# Side-Chain Replacements in a Minibinder Against a Luciferase Family Protein

Target, a luciferase family protein from Actinomycetes: MSDDHGDVLWEAFVIALLAVGPVAERRSRYGDKPALFTASREIAHMEAPGVIDLRITRAGWRQVQEHFSGDPAVRRDPSRRDWIELHVSSSADLDRLGGLLAAALAANS

Starting minibinder, 93 residues: DDDDEEDEAEQLIELLKLAKEFHRERAKYAKKVRSGDESDDDVRKAYKKFKKIYRRLKKLKKRSDDRFIRRIIKEILQKLKEILRELARKRKR

Predicted complex (target, then binder):
Amino acid sequence: MSDDHGDVLWEAFVIALLAVGPVAERRSRYGDKPALFTASREIAHMEAPGVIDLRITRAGWRQVQEHFSGDPAVRRDPSRRDWIELHVSSSADLDRLGGLLAAALAANS
Amino acid sequence: DDDDEEDEAEQLIELLKLAKEFHRERAKYAKKVRSGDESDDDVRKAYKKFKKIYRRLKKLKKRSDDRFIRRIIKEILQKLKEILRELARKRKR
């Protein structure tokens, strides 16, 4: 995936989160990459073009796992209990993941 | 034939601007409510600002054929409808 396409998907992701609640784009605390913050907490960052780490929290994941655990765009690392990795190839993926994005923002509010 | 030179990138930029504006105005108004010093003038001004954002989003939605853009606008419009209904009730009291 090209860097330009990845940037468009990141901006679409930002817009999808803004539909749910207030977030601010800043530099990540975990490296030189774009990130999204609630009032004082980083809740997402772009690891690579089309690859977004999102802070869902354990409790947030339990609320939505029935609907999203089988989604091919959603990957979990058991060693990082509060985070999920989103593999997004199009805005249609972001559209499908809307409930997951809403749960993540609610868990970090 | 579509005469519109506008593309999805331009629509996303406008949507981002409106979404940020919505959240900025919502935060401003929420602060006044929490302080307990919400005046009739504050309610009137907030209503005008949110109504303007609502109309701009409706206009953008009419111009957009993109499912993602239209869904995002719909979600923000739903929140705006609730806010405008609440403000309208306050103005009548």
């Amino acid at each position: 995936m090209s860097d330009d396409h990845g940037d468009v998907l990141w901006e679409a992701f930002v817009i999808a989160l803004l539909a749910v609640g207030p977030v601010a784009e800043r530099r990540s605390r975990y490296g030189d990459k774009p990130a999204l913050f609630t009032a004082s907490r980083e809740i997402a960052h772009m690891e690579a073009p089309g690859v977004i780490d999102l802070r869902i929290t354990r409790a947030g994941w339990r609320q939505v796992q029935e609907h999203f655990s089988g989604d091919p765009a959603v990957r979990r690392d058991p060693s990082r209990r509060d985070w999920i990795e989103l593999h997004v190839s199009s805005s249609a993926d972001l559209d499908r993941l809307g409930g997951l994005l809403a749960a993540a923002l609610a868990a970090n509010s | 034939d579509d005469d519109d030179e506008e593309d999805e990138a331009e629509q996303l930029i406008e949507l981002l601007k409106l979404a940020k504006e919505f959240h900025r105005e919502r935060a401003k108004y929420a602060k006044k409510v929490r302080s307990g010093d919400e005046s009739d003038d504050d309610v009137r001004k907030a209503y005008k600002k949110f109504k303007k954002i609502y109309r701009r989003l409706k206009k953008l939605k009419k111009r957009s054929d993109d499912r993602f853009i239209r869904r995002i606008i719909k979600e923000i419009l739903q929140k705006l409808k609730e806010i405008l209904r609440e403000l309208a009730r306050k103005r009548k009291r």

The target site comprised a helical stretch from Glu11 to Val20, a loop from Gly21 to Val23, Glu25 in a strand, and the helical residues Ser91, Leu94 and Asp95. The binder faced it with helices 1 and 3. All structures and outcomes described here were computed, not measured.

## Design 1: L15N and K79A

Binder Leu15, in helix 1, rested against target Ile15, and Lys79, in helix 3, against target Val20. Replacing both reduced predicted binding and left no reliable pose. Lost nonpolar contact at either position could have been responsible.

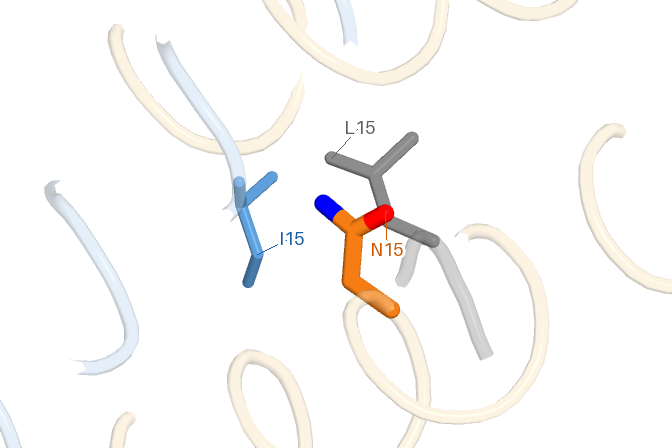
L15N beside target Ile15, with the old side chain gray, the new one orange and target residues blue. Throughout, dashed lines are the polar contacts of just the one model drawn; some don't hold up in repeat predictions, and the text doesn't count them.

## Design 2: I72Y

Ile72, in binder helix 3, packed against target Ile15, Ala16 and Ala19. With tyrosine, the design ranked lower and could not be docked confidently. The ring may have been too bulky for this patch.

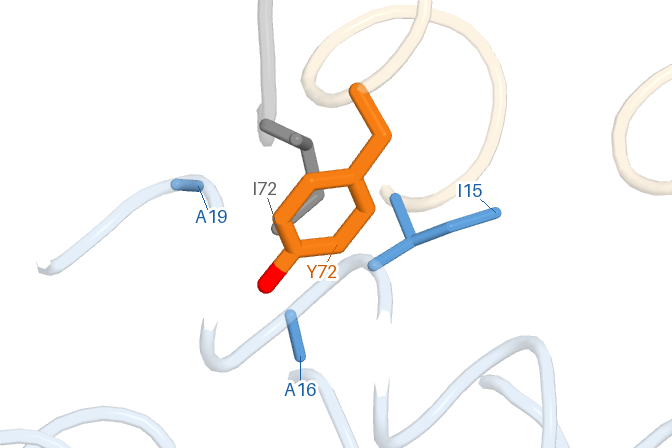
I72Y with target Ile15, Ala16 and Ala19.

## Design 3: L12M and L80I

Binder Leu12, in helix 1, touched target Ile15, while Leu80, in helix 3, made no consistent contact. Predicted affinity rose, making this the running best. Flexible Met12 reached target Ala12 as well, although binder Phe68 lost contact with target Leu94 and Asp95 in this model. Ile80 stayed off the target, so methionine seemed the likelier contributor, but neither replacement was tested alone.

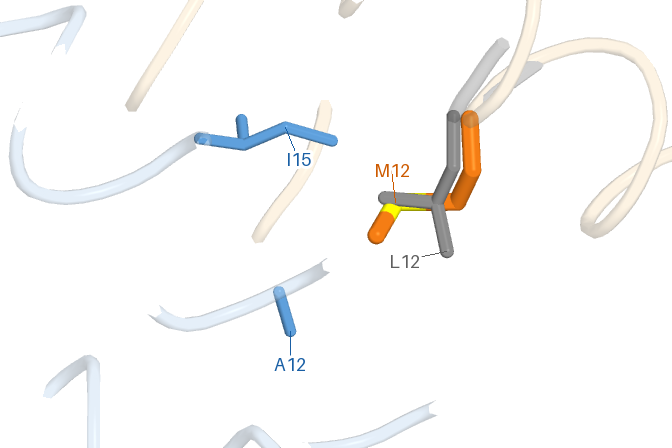
L12M with target Ala12 and Ile15.

## Design 4: K79L

Binder Lys79 lay against target Val20. Leucine was predicted to impair binding severely, and no dependable pose emerged. Lysine's reach or charge may have mattered in this sequence context.

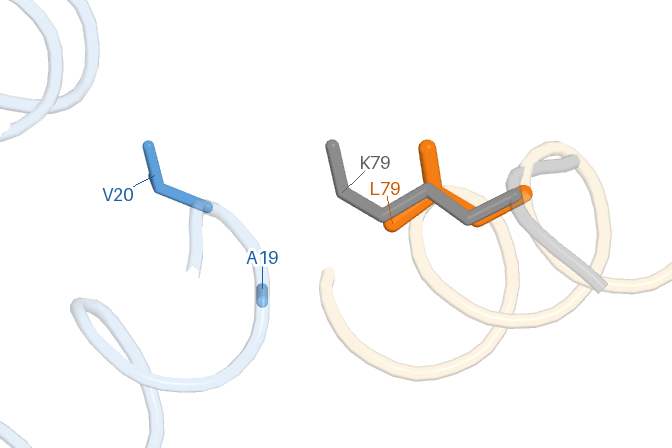
K79L with target Ala19 and Val20.

## Design 5: H23N

His23, in binder helix 1, hydrogen-bonded to the backbone of target Leu18 and packed against Leu18, Gly21 and Pro22. The modelled interaction got stronger, and asparagine was carried forward. It still touched Leu18 but bonded to the target's Val23 backbone. Binder Arg26 gained a bond to the Leu18 backbone and contact with Gly21, while binder Leu16 reached target Glu11. The compact amide probably anchored the loop while leaving room for Arg26.

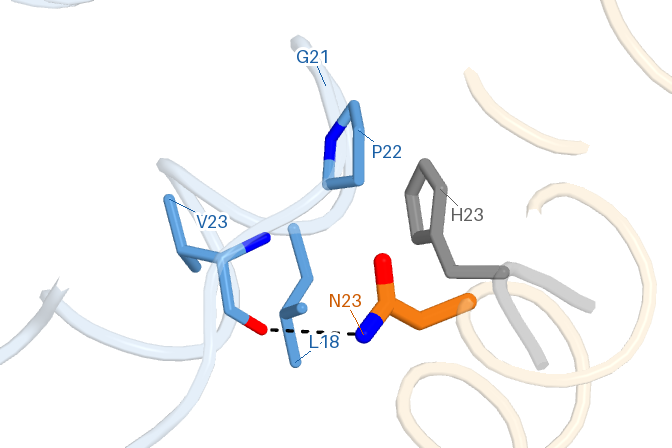
H23N with target Leu18, Gly21, Pro22 and Val23.

## Design 6: F22T and F68D

Binder Phe22, in helix 1, only grazed target Leu18, whereas Phe68, in helix 3, spanned target Ala12, Ala16, Ser91, Leu94 and Asp95. Predicted affinity fell sharply, with no credible pose. Exchanging a broadly packed ring for a negative charge near Asp95 was the more plausible cause, though Thr22 may have contributed.

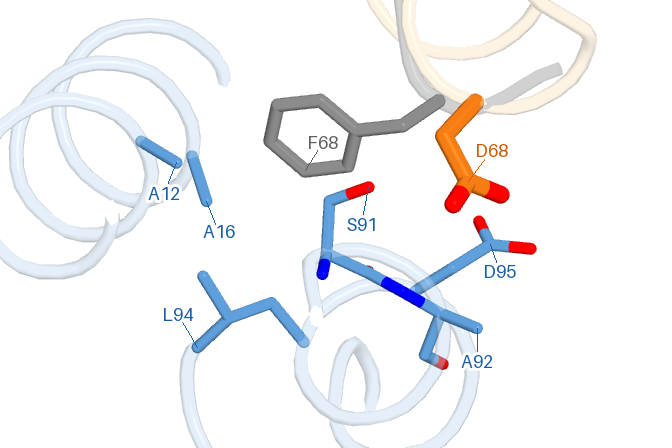
F68D, laid onto the earlier design's pose, with target Ala12, Ala16, Ser91, Leu94 and Asp95.

## Design 7: R71A

Arg71, in binder helix 3, packed against target Asp95 and formed a salt bridge with it. Predicted binding was reduced. Alanine scarcely reached Asp95, suggesting that this carboxylate needed a polar partner. Binder Arg26 also left target Pro22, and Lys79 lost a hydrogen bond to the target's Ala19 backbone.

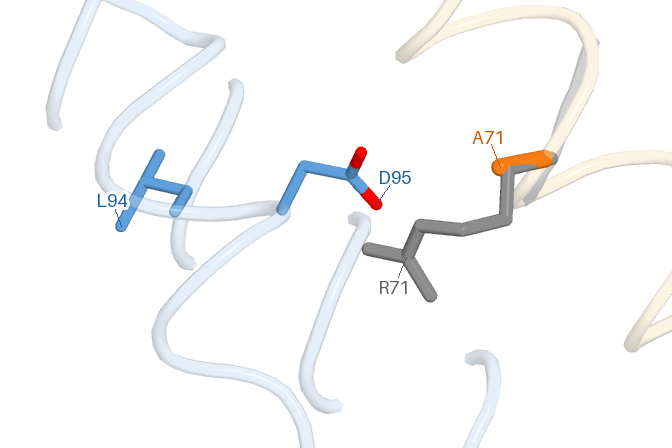
R71A with target Leu94 and Asp95.

## Design 8: N23S

Binder Asn23 touched target Leu18 and bonded to the Val23 backbone. The serine design ranked lower. Apparently too short to keep that bond, serine merely brushed Leu18 and Pro22. Binder Arg26 also lost its packing against the target loop, as did Lys79 against target Val20.

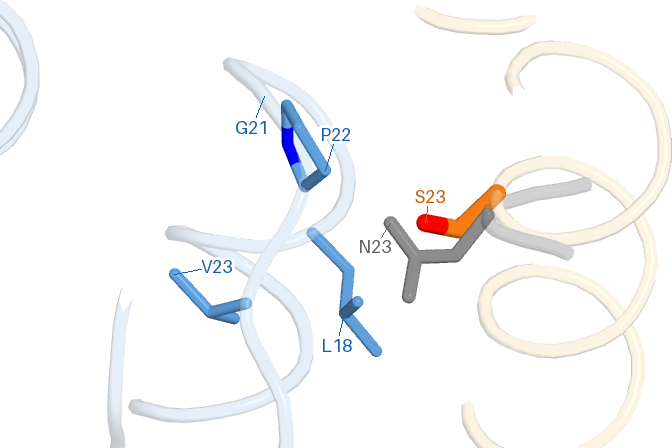
N23S with target Leu18, Gly21, Pro22 and Val23.

## Design 9: I72F

Binder Ile72 covered target Ile15, Ala16 and Ala19. Phenylalanine made the modelled interaction weaker. It kept those contacts and added Asp95, but binder Phe68 shifted from target Ala16 and Asp95 toward Ile15, and Lys79 lost its backbone bond. As with tyrosine, a second ring probably crowded Phe68.

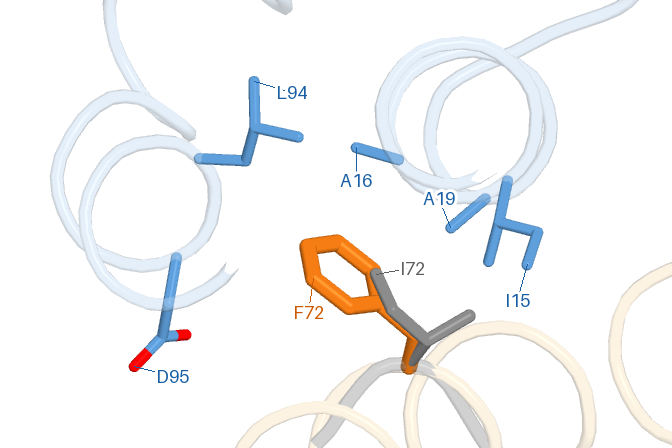
I72F with target Ile15, Ala16, Ala19, Leu94 and Asp95.

## Design 10: N23V and F68A

Binder Asn23 held the target loop, and Phe68 bridged the helical surfaces around target Ala16 and Ser91. This pair ranked far lower and gave no trustworthy pose. It removed both a hydrogen-bonding amide and a large packing surface, whose effects could not be separated.

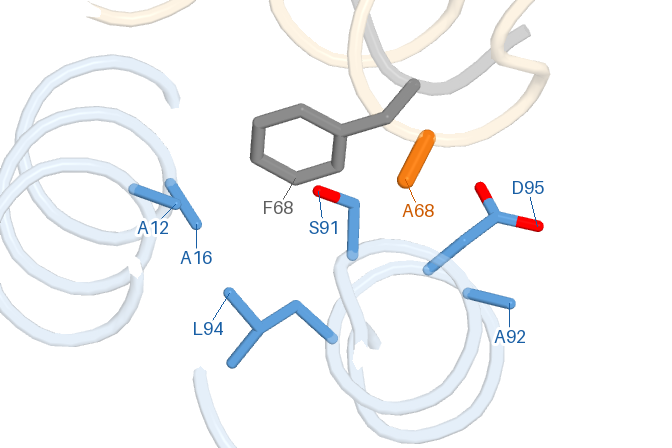
F68A with target Ala12, Ala16, Ser91, Leu94 and Asp95.

## Design 11: K20R

Lys20, in binder helix 1, made only glancing contact with target Leu18 and Glu25. Predicted binding was greatly improved, and this became the running best. Arginine formed a salt bridge with Glu25, probably because its longer reach and broad guanidinium group engaged a carboxylate that lysine had only approached.

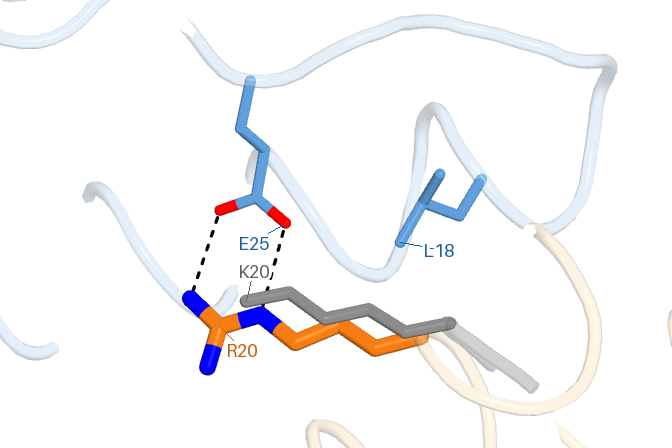
K20R with target Leu18 and Glu25.

## Design 12: E75K and K79L

Binder Glu75, in helix 3, skimmed target Ala19, while Lys79 bonded to that residue's backbone and packed against it and Val20. Predicted binding was essentially unchanged, and the pair was not kept. Lys75 settled against Ala19, while Leu79 made only marginal contact. K79L had fared far worse earlier, so Lys75 or the replacements adopted since may have compensated.

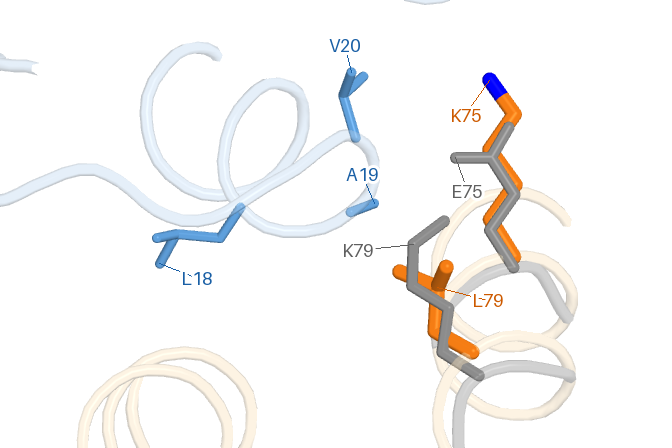
K79L and E75K with target Leu18, Ala19 and Val20.

## Design 13: R20F and F68L

Binder Arg20 paired with target Glu25, and Phe68 covered the patch from target Ala12 and Ile15 across to Asp95. The modelled interaction got much weaker, and the pose became uncertain. Phenylalanine could not form the salt bridge and leucine offered less surface than the ring; either might explain the loss.

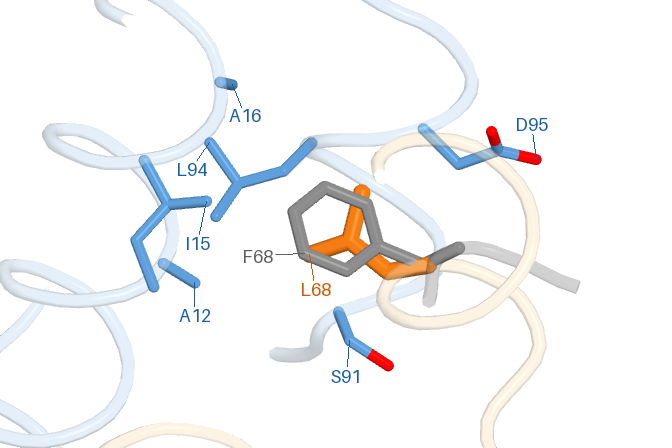
F68L with target Ala12, Ile15, Ala16, Ser91, Leu94 and Asp95.

## Design 14: E21A

Glu21, in binder helix 1, had no lasting contact with the target. Predicted affinity stayed about level, so the running best stood. Alanine made no steady contact either, consistent with a position outside the interface.

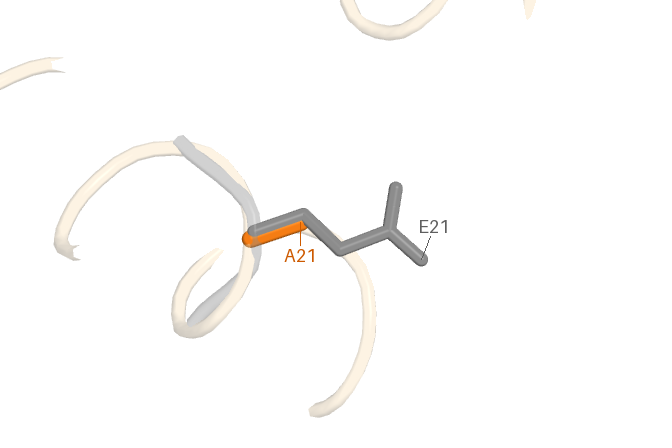
E21A, with no target residue close enough to be drawn.

## Design 15: R71N and I72K

Binder Arg71 formed a salt bridge with target Asp95, and Ile72 packed against target Ile15, Ala16 and Ala19. Together the replacements were predicted to improve binding, and both were carried forward. Asn71 hydrogen-bonded to Asp95, while Lys72 took over the salt bridge and still packed against Ile15 and Ala16. Binder Leu16 also reached target Val14, and Lys79 bonded to the target's Val20 backbone. Lysine's slender chain plausibly fitted where rings had not, although neither replacement was isolated.

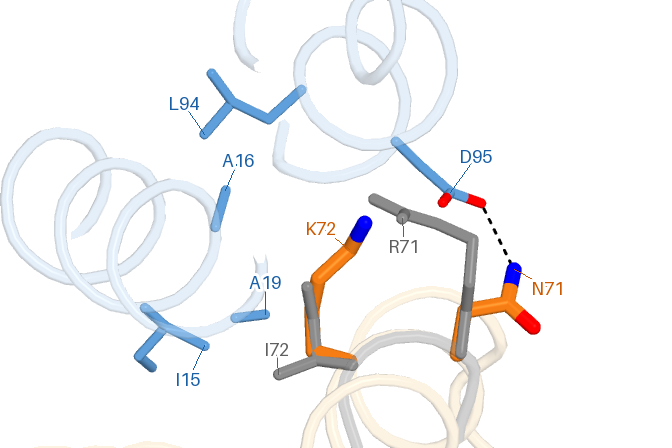
I72K and R71N with target Ile15, Ala16, Ala19, Leu94 and Asp95.

## Design 16: N23W

Binder Asn23 lay on target Leu18 and bonded to the Val23 backbone. With tryptophan, predicted affinity fell. The indole bonded to the Leu18 backbone and covered target Val20, Gly21 and Pro22, but binder Arg26 lost its backbone bonds to Leu18 and Gly21. Displacing Arg26 seemingly outweighed the packing gained here and elsewhere.

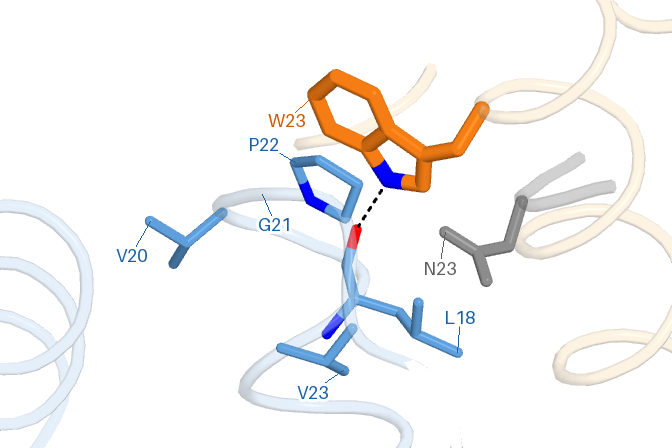
N23W with target Leu18, Val20, Gly21, Pro22 and Val23.

## Design 17: R20H and E75L

Binder Arg20 paired with target Glu25, and Glu75 rested on target Ala19. The design ranked lower. Leu75 kept the Ala19 contact, but His20 packed against target Leu18 without a salt bridge. Binder Arg67 also lost its bridge to target Asp95, and Lys79 its bond to the Ala19 backbone. These polar losses probably outweighed the added packing.

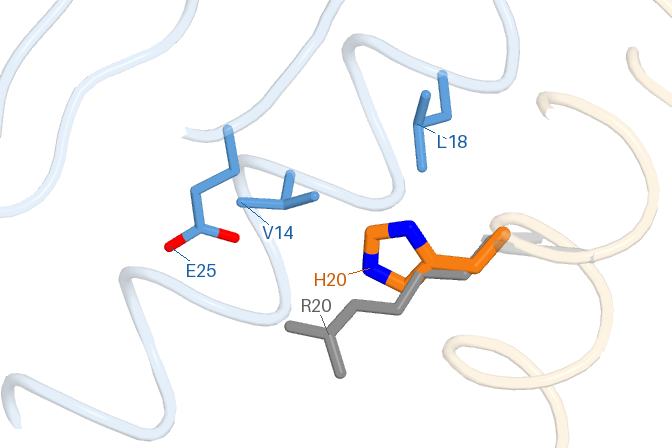
R20H with target Val14, Leu18 and Glu25.

## Design 18: N23L

Binder Asn23 linked helix 1 to the target's Val23 backbone. Leucine greatly reduced predicted binding, and no convincing pose remained. Since leucine resembles asparagine in size but lacks its amide, the result suggested that hydrogen bonding mattered here.

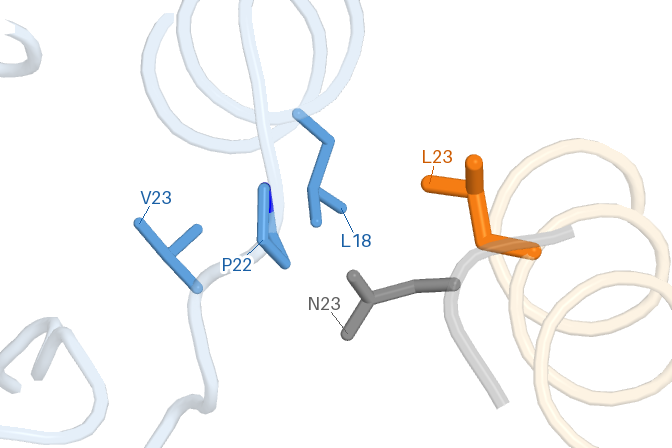
N23L with target Leu18, Pro22 and Val23.

## Design 19: N23H

Binder Asn23 bonded to the target loop, alongside Arg26. Restoring histidine was predicted to impair binding. It recovered its original contacts with target Leu18, Gly21 and Pro22, but Arg26 lost both backbone bonds despite some new packing elsewhere. Like tryptophan, histidine appeared to compete with Arg26.

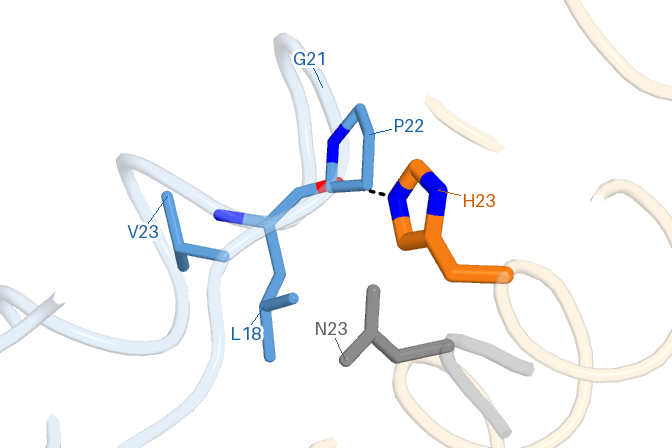
N23H with target Leu18, Gly21, Pro22 and Val23.

## The overall best design

Design 15 was the overall best, carrying L12M, K20R, H23N, R71N, I72K and L80I. It ranked far higher than the starting binder, and its interface was predicted with confidence.

Final sequence: DDDDEEDEAEQMIELLKLAREFNRERAKYAKKVRSGDESDDDVRKAYKKFKKIYRRLKKLKKRSDDRFIRNKIKEILQKIKEILRELARKRKR

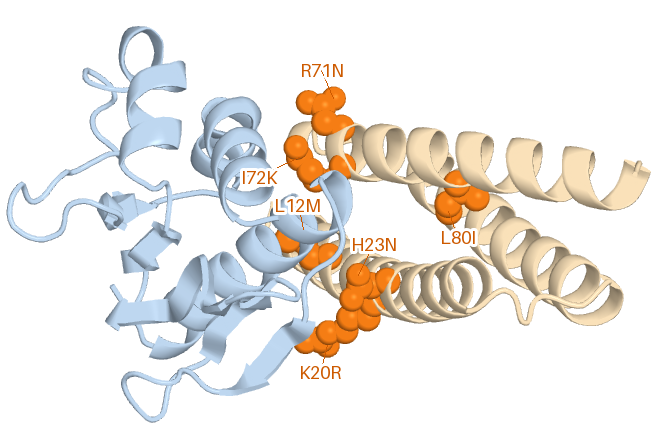
The final complex, with the target pale blue, the binder pale orange and side chains that differ from the start as orange spheres.

## What this target wants from a binder

The predictions favored nonpolar packing on the target helix from Ala12 to Ala19, supplied by binder Met12, Leu15, Leu16, Ala19, Phe68 and Ile76. Every design lacking Phe68 fared far worse, although each carried a second replacement.

Around this patch, they favored specific polar partners. Binder position 20 did best with arginine, reaching target Glu25. Position 23 preferred asparagine, which bonded to the target loop and left Arg26 its own backbone bonds. Target Asp95 was best served by binder Arg67, Asn71 and Lys72 together, while Lys79 bonded to the backbone of target Ala19 and Val20.

The models argued against aromatic rings at binder position 72, alanine at 71, and very short, purely nonpolar or aromatic side chains at 23. Removing Lys79 was risky and depended on context. Additional packing generally did not pay when it cost a hydrogen bond or salt bridge.